# A minibinder for 2'-deoxynucleoside 5'-phosphate N-hydrolase 1

Target sequence: MKAYITCPISHTRERLNLLPEIKKIVEARGIEAFVFKEGGTPEEIFQRDYRELKTSDLLIAEVSERSHGVGIEIGLSYALGLKRILLIERGQYVSKLAEGIPDTILIEYKDSQELKELLDNALK

Starting binder: GDDDDDDEDDEYFARLLRRTARQMWKYLLKQGYPEEYVKREIRKMAYAAYAAYGYDDAEEFLEFFFAN

Computed backbone of the complex, before any changes:
């Protein structure tokens, strides 16, 4: 099993700090983890993201901020038949994601400790 | 204010999705997938991407995209 892990990287890079912890949780469950990478031409970014998503079974995405890139990754994940876990911080941006997309789990968390606990339970 | 930013944000998202759809089209056809398969994949991507972004009108995007 392989997971593709992503978050918003707009003008605030606050969400990037969560990715190492998410990776640790995923790998502790014996799941291969790919963390999205910045850089490259638009074509290089698409081909890398498409390849890594196509070889994955699960998308784990932080969605507490509106992000065009994360929205595209969610779209691609659905087309490619991945399951999805979406992480949203309480009191932040709320989307109707779970209502419109099958095989998608929405996890609302209050802080990083709760995020770790809820994500670990969802990966069992 | 915020309304003006939303309009530009919507246009940027649609452009990014269109670029991604065109890249998908070219890449999958080069890989040998049938045209109808590629259309279905792009439709699935667009519906999920619009839902994730908080919009509910992927069909308008798709009608414009496939009209080309």
């Amino acid at each position: 099993m392989k997971a593709y892990i992503t978050c918003p990287i707009s003008h605030t890079r606050e969400r990037l700090n969560l990715l190492p912890e998410i990776k640790k949780i995923v790998e502790a469950r014996g799941i291969e983890a790919f963390v999205f990478k910045e850089g490259g031409t638009p074509e290089e970014i698409f081909q890398r993201d498409y390849r890594e998503l196509k070889t994955s079974d699960l998308l784990i995405a932080e969605v507490s901020e509106r992000s065009h890139g994360v929205g595209i990754e969610i779209g691609l994940s659905y087309a490619l038949g991945l399951k999805r876990i979406l992480l949203i911080e309480r009191g932040q941006y709320v989307s109707k994601l779970a209502e419109g997309i099958p095989d998608t789990i929405l996890i609302e968390y209050k802080d990083s400790q709760e995020l770790k606990e809820l994500l670990d339970n969802a990966l069992k | 204010g915020d309304d003006d930013d939303d309009d530009e944000d919507d246009e940027y998202f649609a452009r990014l999705l269109r670029r991604t759809a065109r890249q998908m089209w070219k890449y999958l056809l080069k890989q040998g997938y049938p045209e109808e398969y590629v259309k279905r994949e792009i439709r699935k991507m667009a519906y999920a991407a619009y839902a994730a972004y908080g919009y509910d009108d992927a069909e308008e995007f798709l009608e414009f995209f496939f009209a080309n």

Every structure here, and every gain, loss or tie in binding, is computed rather than measured.

## Around target R66 and H68

The first design is D9Q. On the binder's first helix, D9 forms a salt bridge with target R66 and both packs against and hydrogen-bonds to target H68. With D9Q installed, the binder is predicted to prove about equivalent. Q9 loses the salt bridge but adds a backbone hydrogen bond to H68, which may compensate. The starting binder remains the current lead.

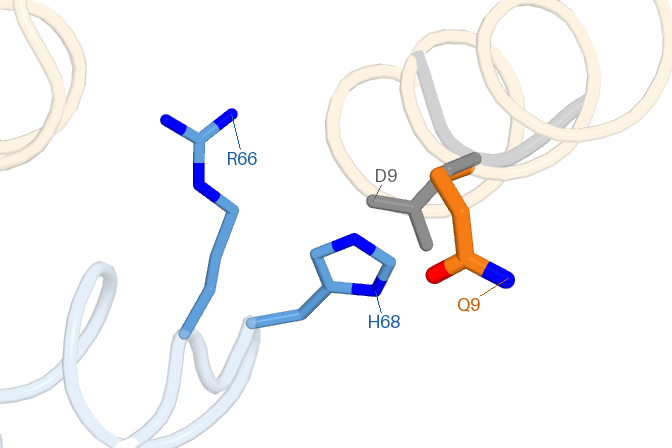
D9Q beside target R66 and H68, with the old side chain gray, the new one orange and target residues blue. These views use one predicted model apiece and draw its polar contacts as dashes; the text goes by what most predictions agree on, which may be fewer bonds.

Y53R replaces a second-helix tyrosine that lies against target R66 and H68 and hydrogen-bonds to the histidine. Here the takeaway is that predicted binding deteriorates. R53 only grazes H68, so the ring's packing and hydrogen bond are probably missed, and a positive charge may sit poorly near R66. Y53 stays.

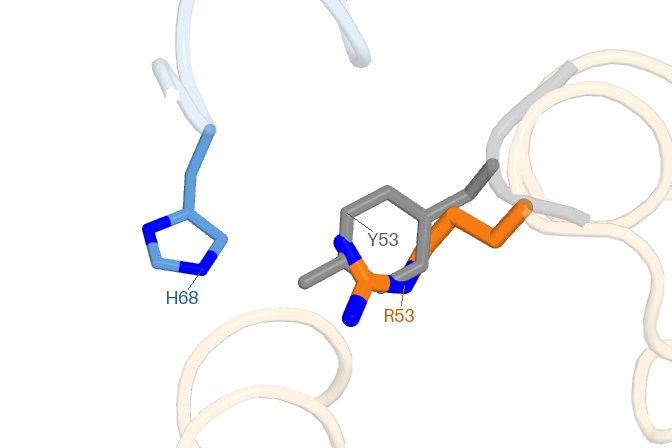
Y53R near target H68, with the old binder laid onto the new pose.

F13Q+Y53R pairs that replacement with one at first-helix F13, which rests on target H68 and I72. With these changes, modelled affinity falls. No reliable bound arrangement emerges, and since Y53R is unfavorable alone, the effect of F13Q is unclear. Neither is kept.

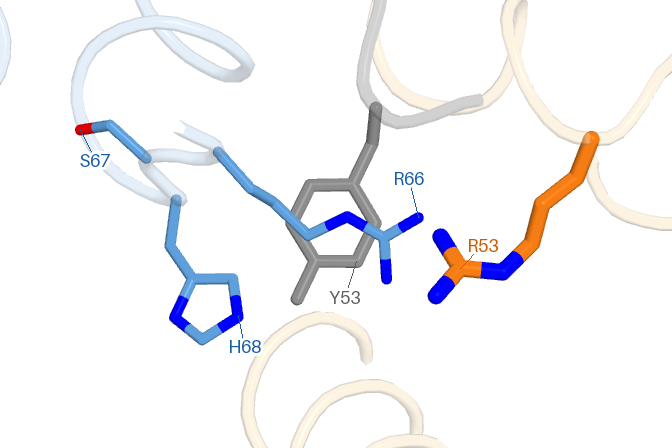
Y53R near target R66, S67 and H68, with the variant laid onto the earlier design's pose.

## The target's P42–F46 patch

Q23I alters a first-helix glutamine that hydrogen-bonds to the backbone of target P42 and touches target F46. With it installed, the binder is predicted to be far superior. I23 gives up the hydrogen bond and packs against target P42, E43 and F46. A branched hydrocarbon likely suits the proline and phenyl rings better than a polar amide does. This becomes the current lead.

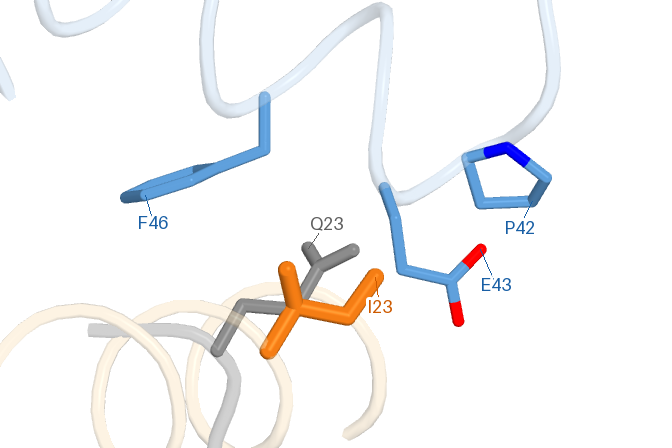
Q23I beside target P42, E43 and F46.

## The target's Y78 and L97–P102 edge

Y47W+D56Y changes binder positions on the second helix and the following loop, neither in steady contact with the target. The takeaway is that predicted binding improves. W47 lies against target Y78, I101 and P102, while Y56 just brushes target L97. The broad indole plausibly covers nonpolar surface that was unused, though neither replacement is tested alone. Both join the current lead.

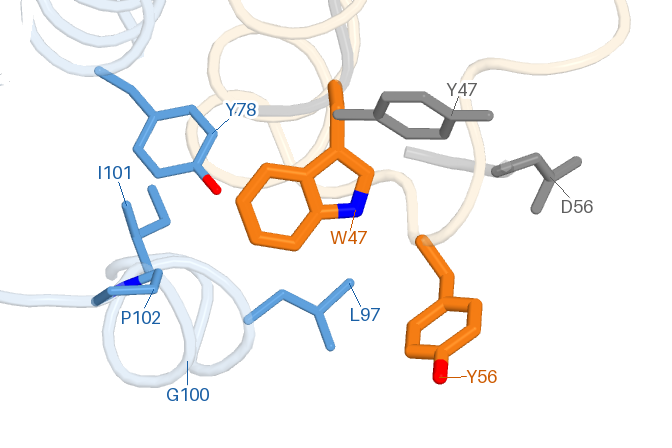
Y47W+D56Y with target Y78, L97, G100, I101 and P102.

## The target's H68–G75 face and its surroundings

In Y12R+F13I+G54S, binder Y12 and F13 start out against target H68, and loop residue G54 skims target S95 and L97. Through these replacements, computed affinity falls sharply. R12 and I13 still touch H68, but S54 has no steady partner, and binder D9 loses a hydrogen bond to H68. Disturbed packing around the histidine or lost loop flexibility could be responsible. The current lead stands.

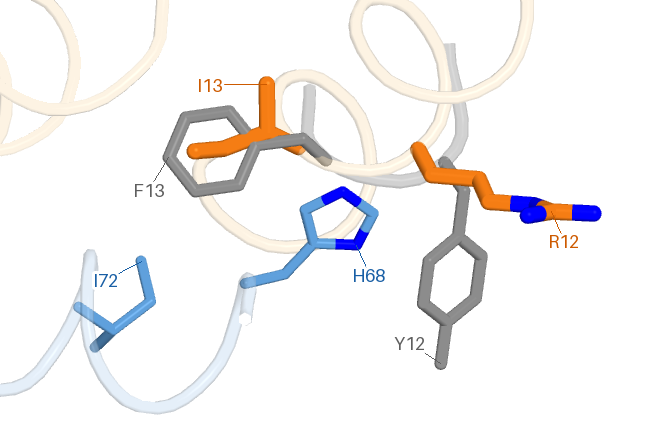
Y12R and F13I beside target H68 and I72.

R19L+A49L+Y53L changes binder R19, which rests on target P42; second-helix A49, which lightly touches target G71, I72 and G75; and Y53, which hydrogen-bonds to target R66 and H68. The resulting binder is expected to be far inferior, and the model cannot place it confidently. Crowding at 49 and loss of the tyrosine are both plausible causes. The design is dropped.

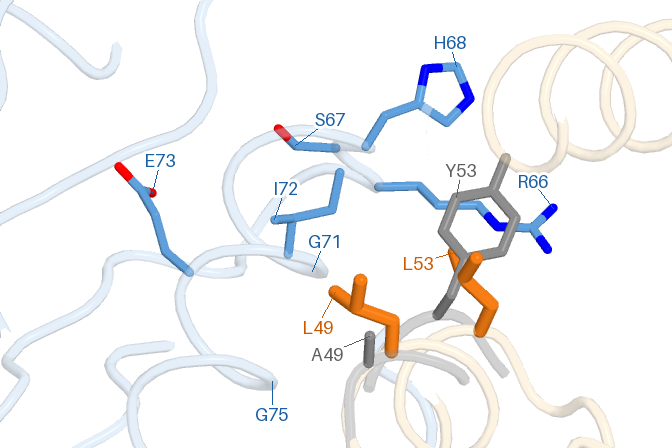
A49L and Y53L near target R66, H68, G71, I72 and G75, with the variant laid onto the earlier design's pose.

In L16I+A48L, first-helix L16 begins against target H68 and I72, and second-helix A48 against target Y78. Predicted binding deteriorates greatly. L48 reaches target I74 and I101 as well, but I16 leaves H68, and binder D9, I23 and E41 each lose a contact. The larger leucine may wedge the surfaces apart, or the isoleucine may fit poorly. Neither is carried forward.

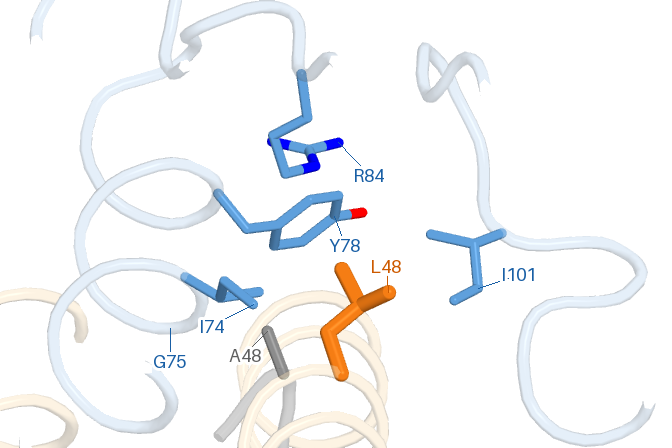
A48L among target I74, G75, Y78, R84 and I101.

Y12W+A52G replaces binder Y12, on target H68, and second-helix A52, on target I74. With this pair, modelled affinity drops steeply. W12 still meets H68, while G52 only brushes target G71, I74 and A98. Removing the methyl group may leave a gap and loosen the helix, although the tryptophan could also contribute. The current lead is unchanged.

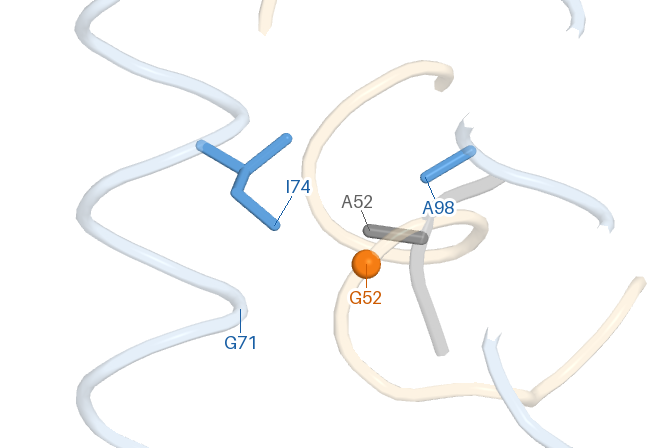
A52G near target G71, I74 and A98.

A49R changes only the binder alanine that skims target G71, I72 and G75. With it installed, the binder is predicted to prove far inferior. No dependable complex is found. Glycines leave the target's helix backbone exposed to close approach, and a long, charged side chain probably has no room there. A49 stays.

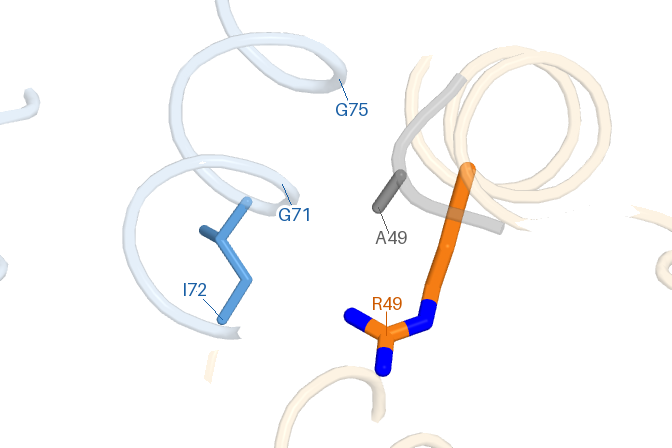
A49R facing target G71, I72 and G75.

G54Y replaces the binder's loop glycine at the fringe of target S95 and L97. The takeaway is a large decline in predicted binding. Y54 finds no steady contact, though binder Y55 now packs on L97. As with the serine tried earlier, the loop may need a backbone shape that glycine adopts most easily. G54 is retained.

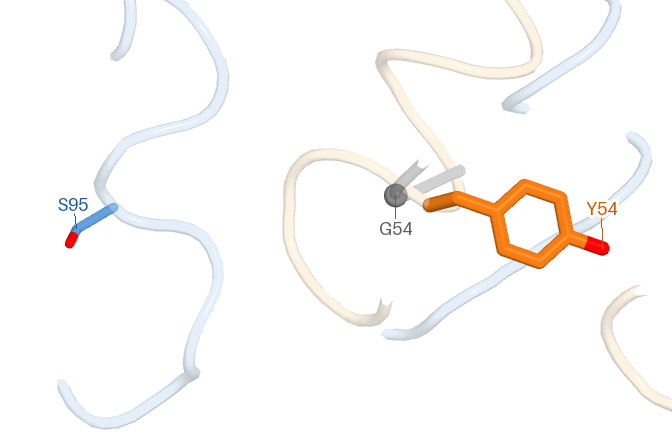
G54Y near target S95.

F13V+L16I+L28V puts β-branched residues into the binder's first helix, where F13 touches target H68, L16 touches H68 and I72, and L28 touches target Y50. Computed affinity falls a long way, and the binder's placement becomes uncertain. Such side chains tend to have less reach and favor helices less, but the replacements cannot be judged separately. None is kept.

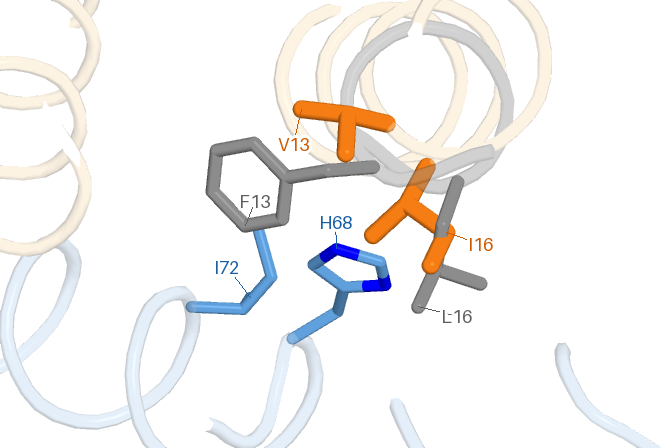
F13V and L16I beside target H68 and I72.

A49T returns to the binder alanine opposite target G71, I72 and G75. With threonine installed, the binder is expected to be much weaker. T49 packs on G71 and hydrogen-bonds to its backbone, yet binder D9 loses a hydrogen bond to target H68 and binder L16 leaves I72. Even modest extra bulk seems to cost more than the new bond repays. The current lead holds.

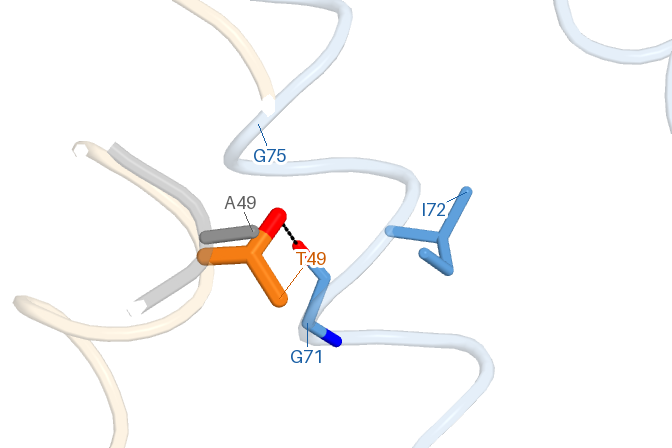
A49T facing target G71, I72 and G75.

## Across both binder helices and the loop

L17A+Y27R+A51L changes binder L17, which grazes target I72; Y27, which lies on target F46, Q47 and Y50; and A51, which touches target L97 and I101. Predicted binding deteriorates. A17 still grazes I72, and L51 adds target A98. R27 hydrogen-bonds to Q47 but leaves F46, while binder I23 slips off target P42 and E43. Weaker packing on that patch may explain the result, though no replacement is isolated. The design is set aside.

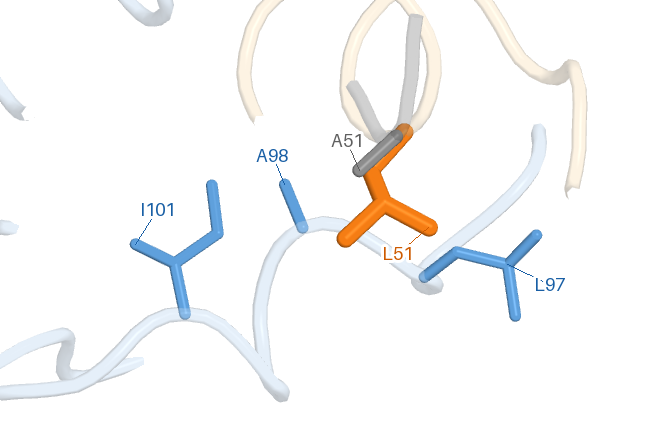
A51L beside target L97, A98 and I101.

In Y12E+A49G+Y55L, binder Y12 starts on target H68, A49 skims target G71, I72 and G75, and loop residue Y55 brushes target R66 and L97. Through these replacements, modelled affinity rises. E12 and L55 keep much the same contacts, and G49 only grazes G71 and G75. Meanwhile, binder F13 gains G71 and I72, and binder L17 gains I72. Glycine may let the helices settle closer, consistent with the larger residues tried at 49, but similar gains appear in weaker designs and the credit cannot be divided. All three enter the current lead.

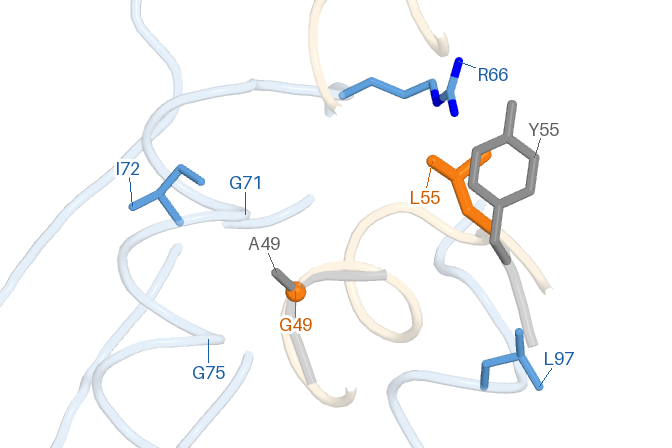
A49G and Y55L with target R66, G71, I72, G75 and L97.

## Beside target R66

D10N replaces a first-helix aspartate that forms a salt bridge with target R66 in the current lead. With it installed, the binder is predicted to be roughly equivalent. N10 hydrogen-bonds to R66 instead, and binder G54 gains a backbone hydrogen bond to target S95. A neutral polar partner appears sufficient here. D10 stays.

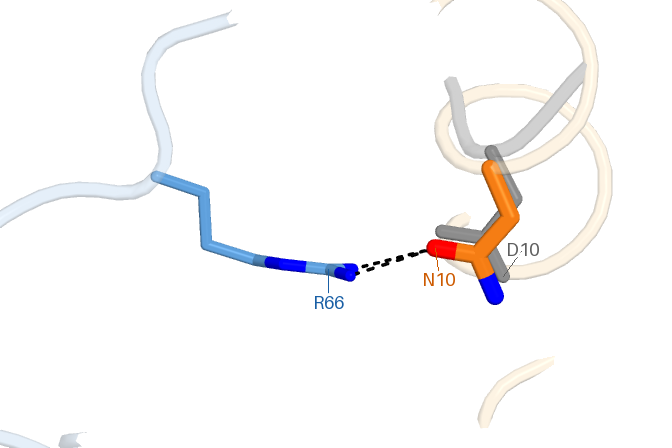
D10N beside target R66.

## The whole interface

The best design overall carries Y12E+Q23I+Y47W+A49G+Y55L+D56Y. It has a confidently modelled interface and is predicted to bind far better than the starting binder.

Final binder: GDDDDDDEDDEEFARLLRRTARIMWKYLLKQGYPEEYVKREIRKMAWAGYAAYGLYDAEEFLEFFFAN

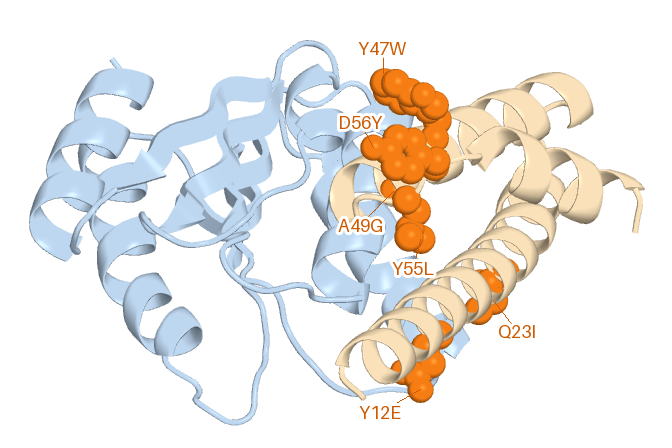
The final complex, with the target pale blue, the binder pale orange and side chains that differ from the start as orange spheres.

The predictions favor nonpolar packing on the target's P42–Y50 stretch. Isoleucine at binder position 23 is the clearest single gain, and binder M24, Y27 and L28 continue that surface. Tryptophan at binder position 47 covers target Y78, I101 and P102, although its gain is shared with D56Y.

Around target H68 and I72, the favored designs keep binder F13 and L16, with Y53 supplying both a ring and a hydrogen bond. Binder positions 9 and 10 offer polar partners to target R66 and H68, and either aspartate alone can become an amide with little predicted change.

Where the binder's second helix crosses target G71–G75, the predictions favor small residues: glycine or alanine at 49 and, less certainly, alanine at 48 and 52. Glycine is also preferred at binder position 54. They disfavor bulk at 49, arginine at 53 and, on the evidence of combined replacements only, β-branched residues at 13 and 16.